Side-chain swaps in a minibinder against a Bacteroidota fructokinase

The target is a fructokinase from Bacteroidota, or possibly one domain of it, and the binder is a helical protein of 94 residues.

Target: MVNQQMTDELLRVASENPDGFTINVNTFQPVTHGWAVALLETQNCFGREGAMKVIDVALKKTAGIVGGWNNQGDYYFDAVLIVESESEATRLGIENEQIGIYEIHTNRYKDLLT

Starting binder: SKEELKKALKKMLEELEKLLEKSNKISKEEFFEEFEKILEKNIENLEEFSENNPYIRILIRVMKMDINAVKKGSPAVLENLKHLIEVVKSLIQQ

Predicted starting complex, target first:
């Protein structure tokens, strides 16, 4: 169940991480390994209402993993799958219509269109 | 068909490259207006290919994000145009 305290804490994490983050909202510990693949369902989620929706989706579908990303001054939230295989992450990224996927432990971004 | 899609992408690429070439010769307002018109027209043209091609659905998402950046007056709009050109070139070669 998403509550105000969890939402407030996620928004605080976002304010402290202007370049982005990947975190588990059950523990508020950062995710440090694997490929991050955002779900289509949370596309274009921003602000407090976006954060609440993303927490709800993540708790149900991505084990509580939430990512934040700054796109040209707009800060978005996503429910994020974590997978080990680049090939599986690529397939899931295309399936979820993502522009790119992110390997956390190497800081490597893979653009899926180029 | 695959031939029809490539023709649409090549026509879009020509429009984008012409806009880039004249981007420092026209006002910022003219540049934003023209970019938005190119984006809107080509989203409409590409919709018929999107049902069976996830790469086209992703391309349309990128184009919609670029429209939003134009409407907000984002300083990144020129870089968005350059990125979109690279994306379209890549899709043509598939």
């Amino acid at each position: 169940m998403v509550n105000q305290q969890m939402t407030d804490e996620l928004l605080r994490v976002a304010s402290e991480n202007p370049d982005g983050f990947t975190i588990n909202v059950n523990t508020f510990q950062p995710v440090t390994h694997g490929w991050a693949v955002a779900l289509l369902e949370t596309q274009n989620c921003f602000g407090r209402e976006g954060a609440m929706k993303v927490i709800d989706v993540a708790l149900k579908k991505t084990a509580g993993i939430v990512g934040g990303w700054n796109n040209q001054g707009d800060y978005y939230f996503d429910a994020v799958l974590i997978v080990e295989s680049e090939s599986e992450a690529t397939r899931l990224g295309i399936e979820n219509e993502q522009i790119g996927i992110y390997e956390i432990h190497t800081n490597r971004y893979k653009d899926l269109l180029t | 068909s695959k031939e029809e899609l490539k023709k649409a992408l090549k026509k879009m690429l020509e429009e984008l490259e012409k806009l880039l070439e004249k981007s420092n010769k026209i006002s910022k307002e003219e540049f934003f207006e023209e970019f938005e018109k190119i984006l809107e027209k080509n989203i409409e043209n590409l919709e018929e290919f999107s049902e069976n091609n996830p790469y086209i659905r992703i391309l349309i998402r990128v184009m919609k994000m670029d429209i939003n950046a134009v409407k907000k007056g984002s300083p990144a709009v020129l870089e968005n145009l350059k990125h979109l050109i690279e994306v379209v070139k890549s899709l043509i070669q598939q």

Every structure here, and every gain, loss or tie, is a computational estimate rather than a measurement.

The starting binder meets the target through helices 3 and 4. On helix 3, Pro54, Tyr55, Ile58, Val62 and Met65 cover a hydrophobic patch formed by target Ile94, Ile99 and Leu113. Binder Arg57 and Lys72 form salt bridges with target Glu97 and Asp74, respectively, while Arg61 lies against target Gln43 and hydrogen-bonds to the Glu97 backbone. On helix 4, Val87 rests on target Leu113, and Asn80, His83 and Ser90 hydrogen-bond to target Gln72, Asp111 and the Leu113 backbone, respectively.

Each trial alters the template, meaning the best design so far. Swapped residues always belong to the binder.

Trial 1. Serine 74 goes to threonine and glutamine 94 to leucine. These loop residues graze target Gln72 and Leu113, respectively. The predicted effect on binding is neutral. Thr74 settles against Gln72 and Leu94 finds no lasting partner, so the template stays.

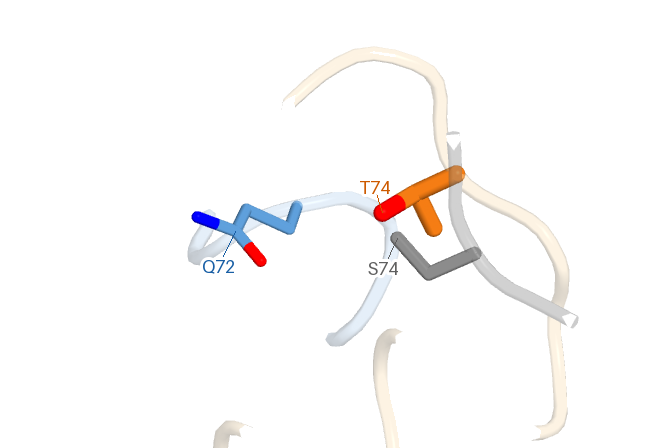
Serine 74 to threonine beside target Gln72, with the old side chain gray, the new one orange and the target blue. Here and below, any dashes link polar atoms that lie close in one sampled model; the text follows the consensus of the predictions, so the two can differ.

Trial 2. Histidine 83, which hydrogen-bonds to target Asp111, goes to tyrosine. Relative to the template, the swap strengthens the modelled association. Tyr83 keeps the bond and also packs against Asp111, probably because its longer side chain combines a donor hydroxyl with a broad ring. Binder Tyr55 loses contact with target Leu113, and Asn80 its bond to target Gln72, but this becomes the template.

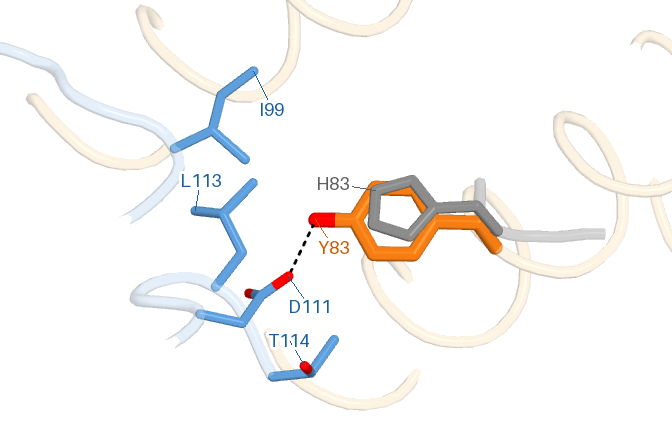
Histidine 83 to tyrosine, with target Ile99, Asp111, Leu113 and Thr114.

Trial 3. Arginine 57 goes to asparagine and asparagine 80 to histidine. The arginine is salt-bridged to target Glu97, while the asparagine now only brushes target Gln72. Predicted affinity is compromised, and the pair is dropped. Asn57 still touches Glu97 but has no charge to pair with it, and His80 makes no stable contact. The lost bridge is a plausible cause, though neither swap is isolated.

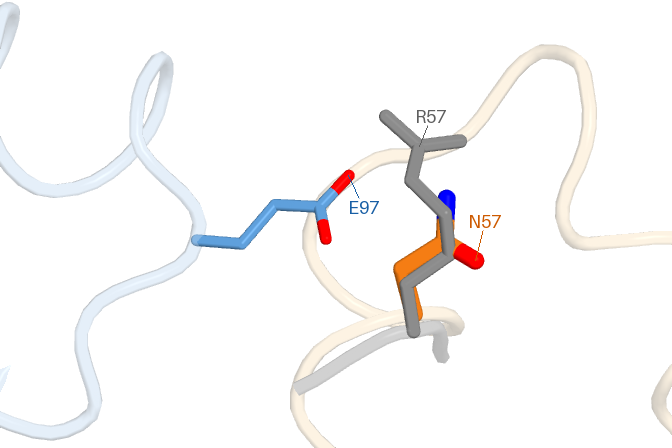
Arginine 57 to asparagine, with target Glu97.

Trial 4. Arginine 61, lying against target Gln43, goes to glutamine. The model suggests that this severely hinders recognition of the target. The variant has no reliable placement and is discarded. Arginine's reach and positively charged tip may both matter here, as it also donates a hydrogen bond to the target Glu97 backbone in the starting design.

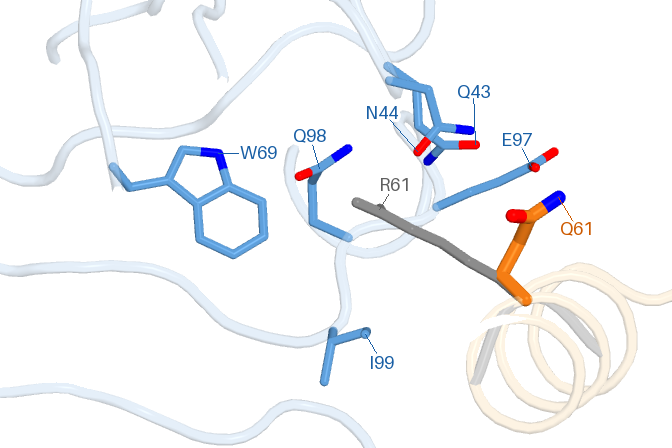
Arginine 61 to glutamine, overlaid on the template's pose, with target Gln43, Glu97, Gln98 and Ile99 among the neighbors.

Trial 5. Arginine 61 goes to methionine and glutamate 86 to histidine. The first leans on target Gln43, and the second skims target Thr114. Together the changes sharply decrease predicted affinity, and neither is kept. Again the binder cannot be placed with confidence. Methionine's long but uncharged chain may be no substitute for arginine, although His86 could share the blame.

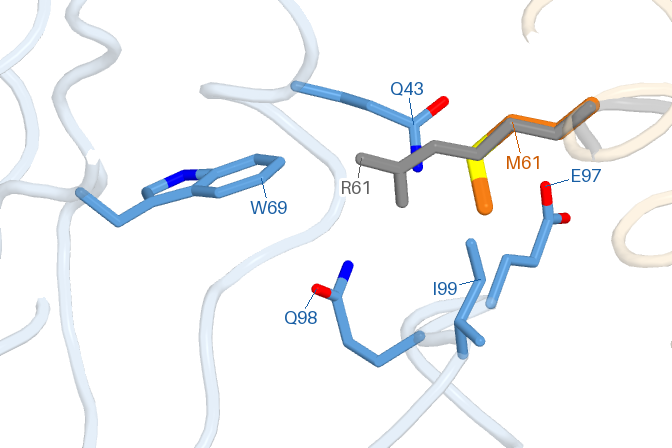
Arginine 61 to methionine, overlaid on the template's pose, near target Gln43, Trp69, Glu97, Gln98 and Ile99.

Trial 6. Phenylalanine 32, on helix 2 with no regular target contact, goes to alanine. The result is predicted to bind about as tightly as the template, which stays. Ala32 is also clear of the target, which probably explains the tie.

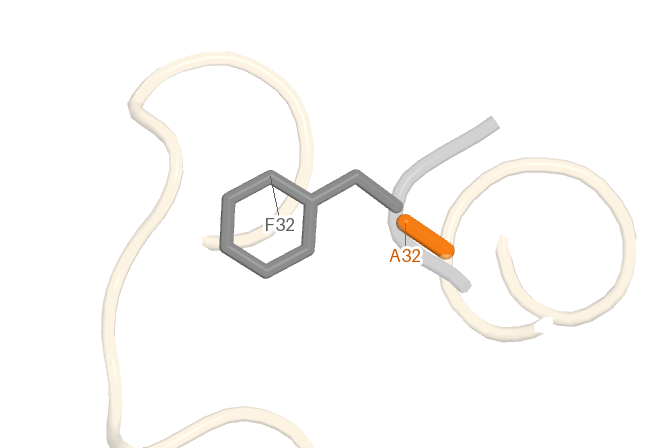
Phenylalanine 32 to alanine, with no target residue near enough to draw.

Trial 7. Alanine 69 goes to tyrosine and tyrosine 83 to valine. The alanine grazes target Gln72, and the tyrosine bonds to and rests on target Asp111. The computed verdict on binding is strongly unfavorable. No trustworthy pose emerges, and the pair is dropped. Valine cannot supply the hydrogen bond, and a bulky ring at 69 may crowd the interface, so either could be responsible.

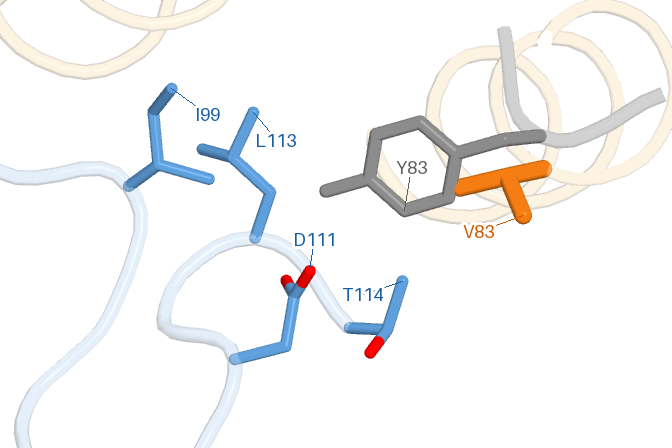
Tyrosine 83 to valine, with target Ile99, Asp111, Leu113 and Thr114.

Trial 8. Arginine 57, the partner of target Glu97, goes to lysine, and valine 87, on target Leu113, goes to isoleucine. Compared with the template, the modelled association weakens, so neither is kept. Both new residues touch the same partners, but the salt bridge is missing. Either lysine holds it less well or the larger isoleucine shifts the fit.

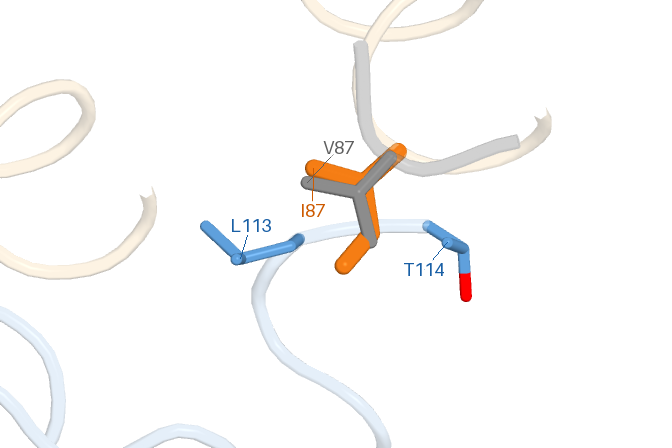
Valine 87 to isoleucine, with target Leu113 and Thr114.

Trial 9. Arginine 57 goes to glutamate and tyrosine 83 to phenylalanine. The old residues engage target Glu97 and Asp111, respectively. Expected affinity is badly compromised, and the variant, lacking a dependable pose, is set aside. Glutamate would face a like charge, and phenylalanine has no hydroxyl to offer Asp111, but their costs cannot be separated.

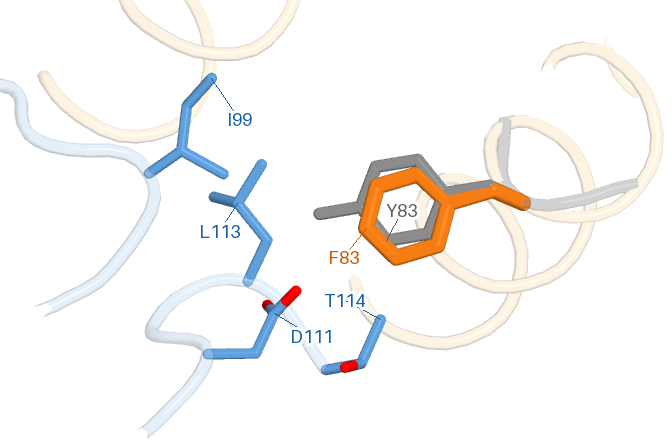
Tyrosine 83 to phenylalanine, overlaid on the template's pose, with target Ile99, Asp111, Leu113 and Thr114.

Trial 10. Arginine 57, bridged to target Glu97, goes to lysine on its own. The model suggests that recognition is essentially unaffected, and the template stays. Lys57 keeps both the packing and the salt bridge, so either positive side chain seems to serve. The loss in trial 8 therefore probably comes from Ile87, alone or combined with lysine.

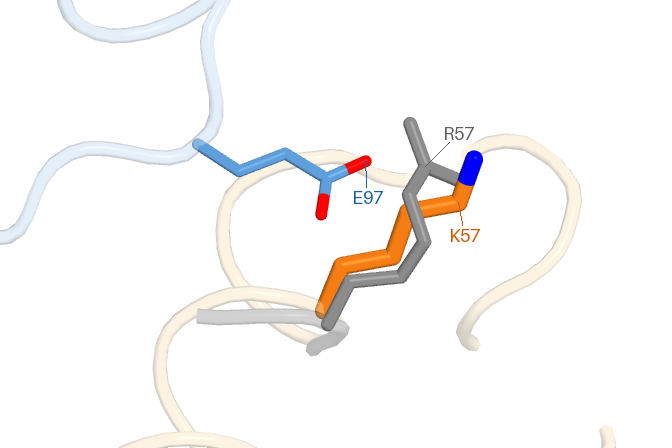
Arginine 57 to lysine, with target Glu97.

Trial 11. Proline 54 goes to valine and serine 90 to asparagine. The proline sits on target Ile94, and the serine hydrogen-bonds to the target Leu113 backbone. The changes increase predicted affinity, and both enter the template. Val54 lies against target Glu97 instead, Asn90 keeps the backbone bond, and binder Tyr83 and Glu86 now pack on target Thr114. Helix 4 may be seated more snugly, but neither swap can take the credit alone.

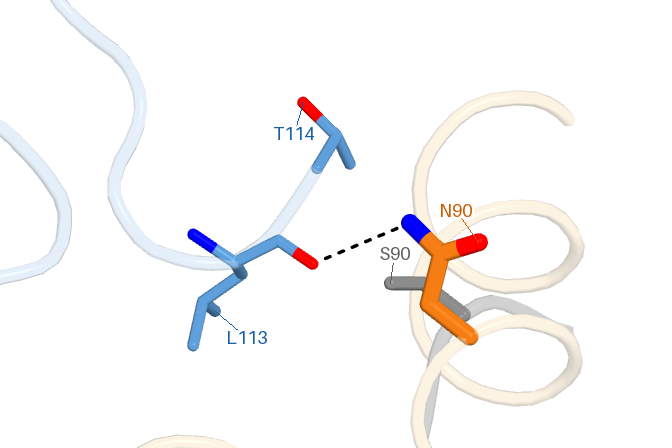
Serine 90 to asparagine, with target Leu113 and Thr114.

Trial 12. Tyrosine 83, bonded to target Asp111 and resting on it and Thr114, goes to tryptophan. The result is predicted to be a much looser binder and is rejected. Trp83 keeps those contacts and adds target Ile99, while binder Glu86 loses Thr114. The contacts hardly explain so large a drop, though the bigger ring may strain the fit.

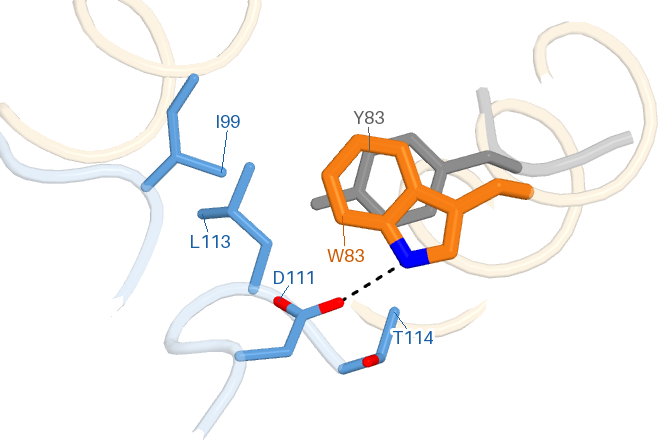
Tyrosine 83 to tryptophan, with target Ile99, Asp111, Leu113 and Thr114.

Trial 13. Lysine 10, on helix 1 and off the interface, goes to arginine. The computed effect on binding is neutral, and the template stays. Arg10 preserves the charge and likewise has no target partner.

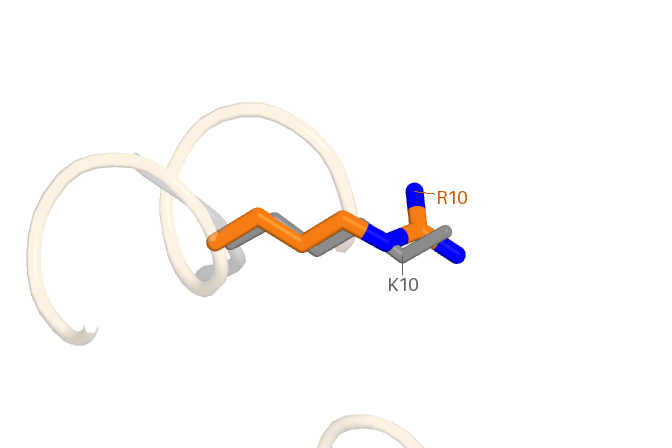
Lysine 10 to arginine, with no target residue close enough to show.

Trial 14. Valine 87, resting on target Leu113, goes to alanine. Relative to the template, the modelled association is about the same, so valine remains. Ala87 still reaches Leu113, suggesting a close approach where a small side chain suffices.

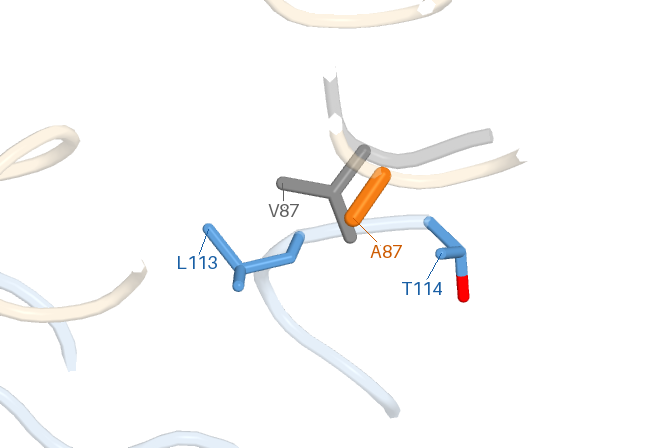
Valine 87 to alanine, with target Leu113 and Thr114.

Trial 15. Methionine 63, on helix 3 but without a lasting target contact, goes to leucine. Predicted affinity is unaltered, and the swap is not adopted. Leu63 is similarly hydrophobic and also leaves the target alone.

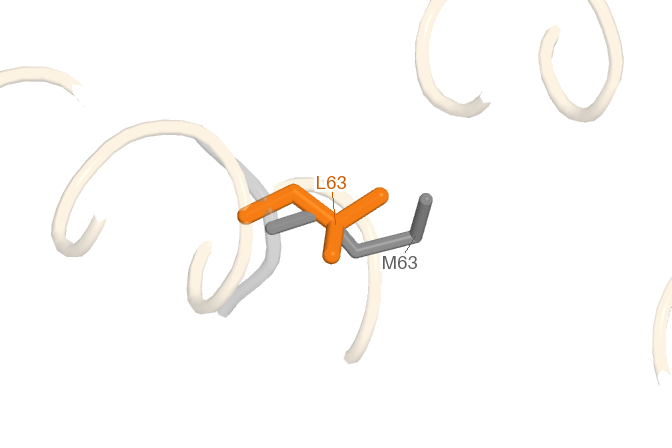
Methionine 63 to leucine, with no target residue within drawing range.

Trial 16. Glutamate 36, off the interface on helix 2, goes to lysine, and alanine 69, grazing target Gln72, goes to glycine. The model suggests no clear effect on recognition, so the template stands. Lys36 has no target partner and Gly69 still brushes Gln72. Binder Asn68 gains a hydrogen bond to target Asp74, with no evident net benefit.

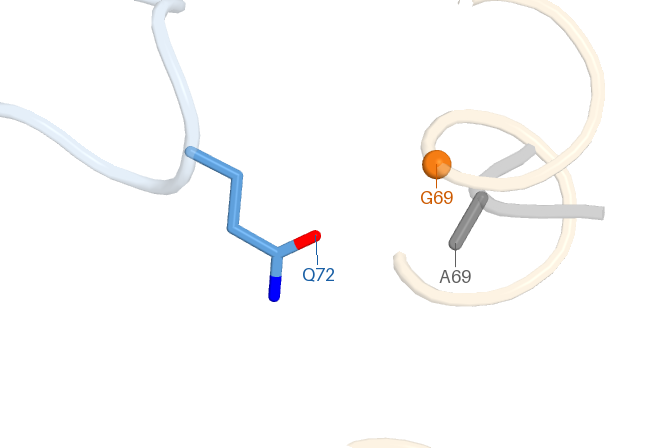
Alanine 69 to glycine, with target Gln72.

Trial 17. Tyrosine 83, engaged with target Asp111 and Thr114, goes to leucine. The change greatly decreases predicted affinity and is discarded. Leu83 holds no steady contact, probably because it is shorter and cannot donate a hydrogen bond. A new contact between binder Arg61 and target Ile99 does not compensate.

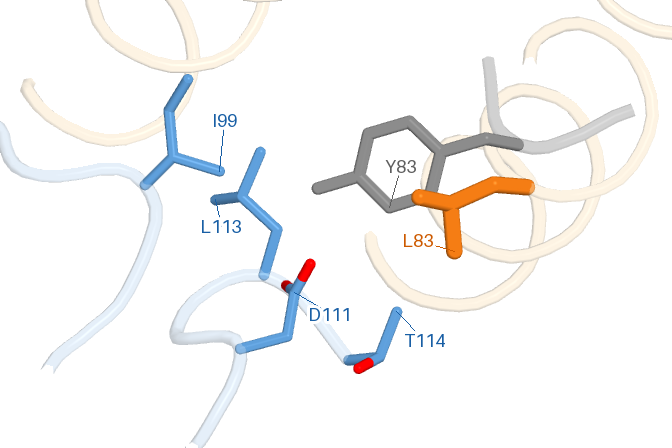
Tyrosine 83 to leucine, with target Ile99, Asp111, Leu113 and Thr114.

The best design is the template from trial 11, carrying histidine 83 to tyrosine, proline 54 to valine and serine 90 to asparagine. It is predicted to bind far better than the start, with a confidently modelled interface.

Final binder: SKEELKKALKKMLEELEKLLEKSNKISKEEFFEEFEKILEKNIENLEEFSENNVYIRILIRVMKMDINAVKKGSPAVLENLKYLIEVVKNLIQQ

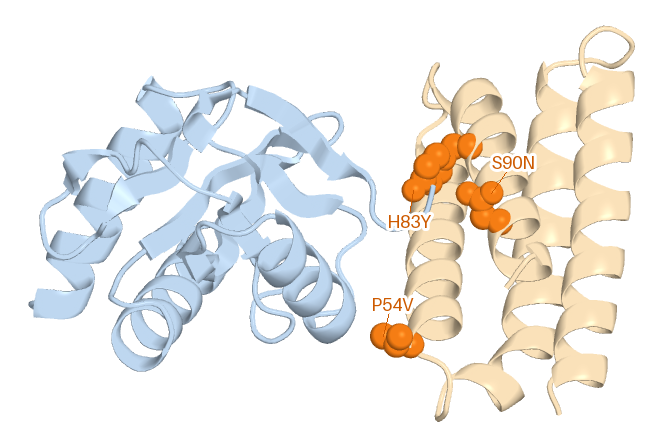
The final complex, with the target pale blue, the binder pale orange and side chains that differ from the start as orange spheres.

For this target, the predictions favor tyrosine at binder position 83, hydrogen-bonded to target Asp111 and packed on Thr114. They favor arginine at 61, against target Gln43 and the Glu97 backbone, and arginine or lysine at 57 to pair with Glu97. Position 87 suits valine or alanine against target Leu113. Valine at 54 and asparagine at 90, which bonds to the Leu113 backbone, are favored as a pair. Binder Tyr55, Ile58, Val62 and Met65 cover the target's hydrophobic patch and Lys72 pairs with target Asp74, though none of these is varied.

The clearest things to avoid are leucine or tryptophan at 83 and glutamine at 61. Methionine at 61, valine or phenylalanine at 83, a neutral or acidic residue at 57, and isoleucine at 87 are also suspect, but are tested only alongside other swaps.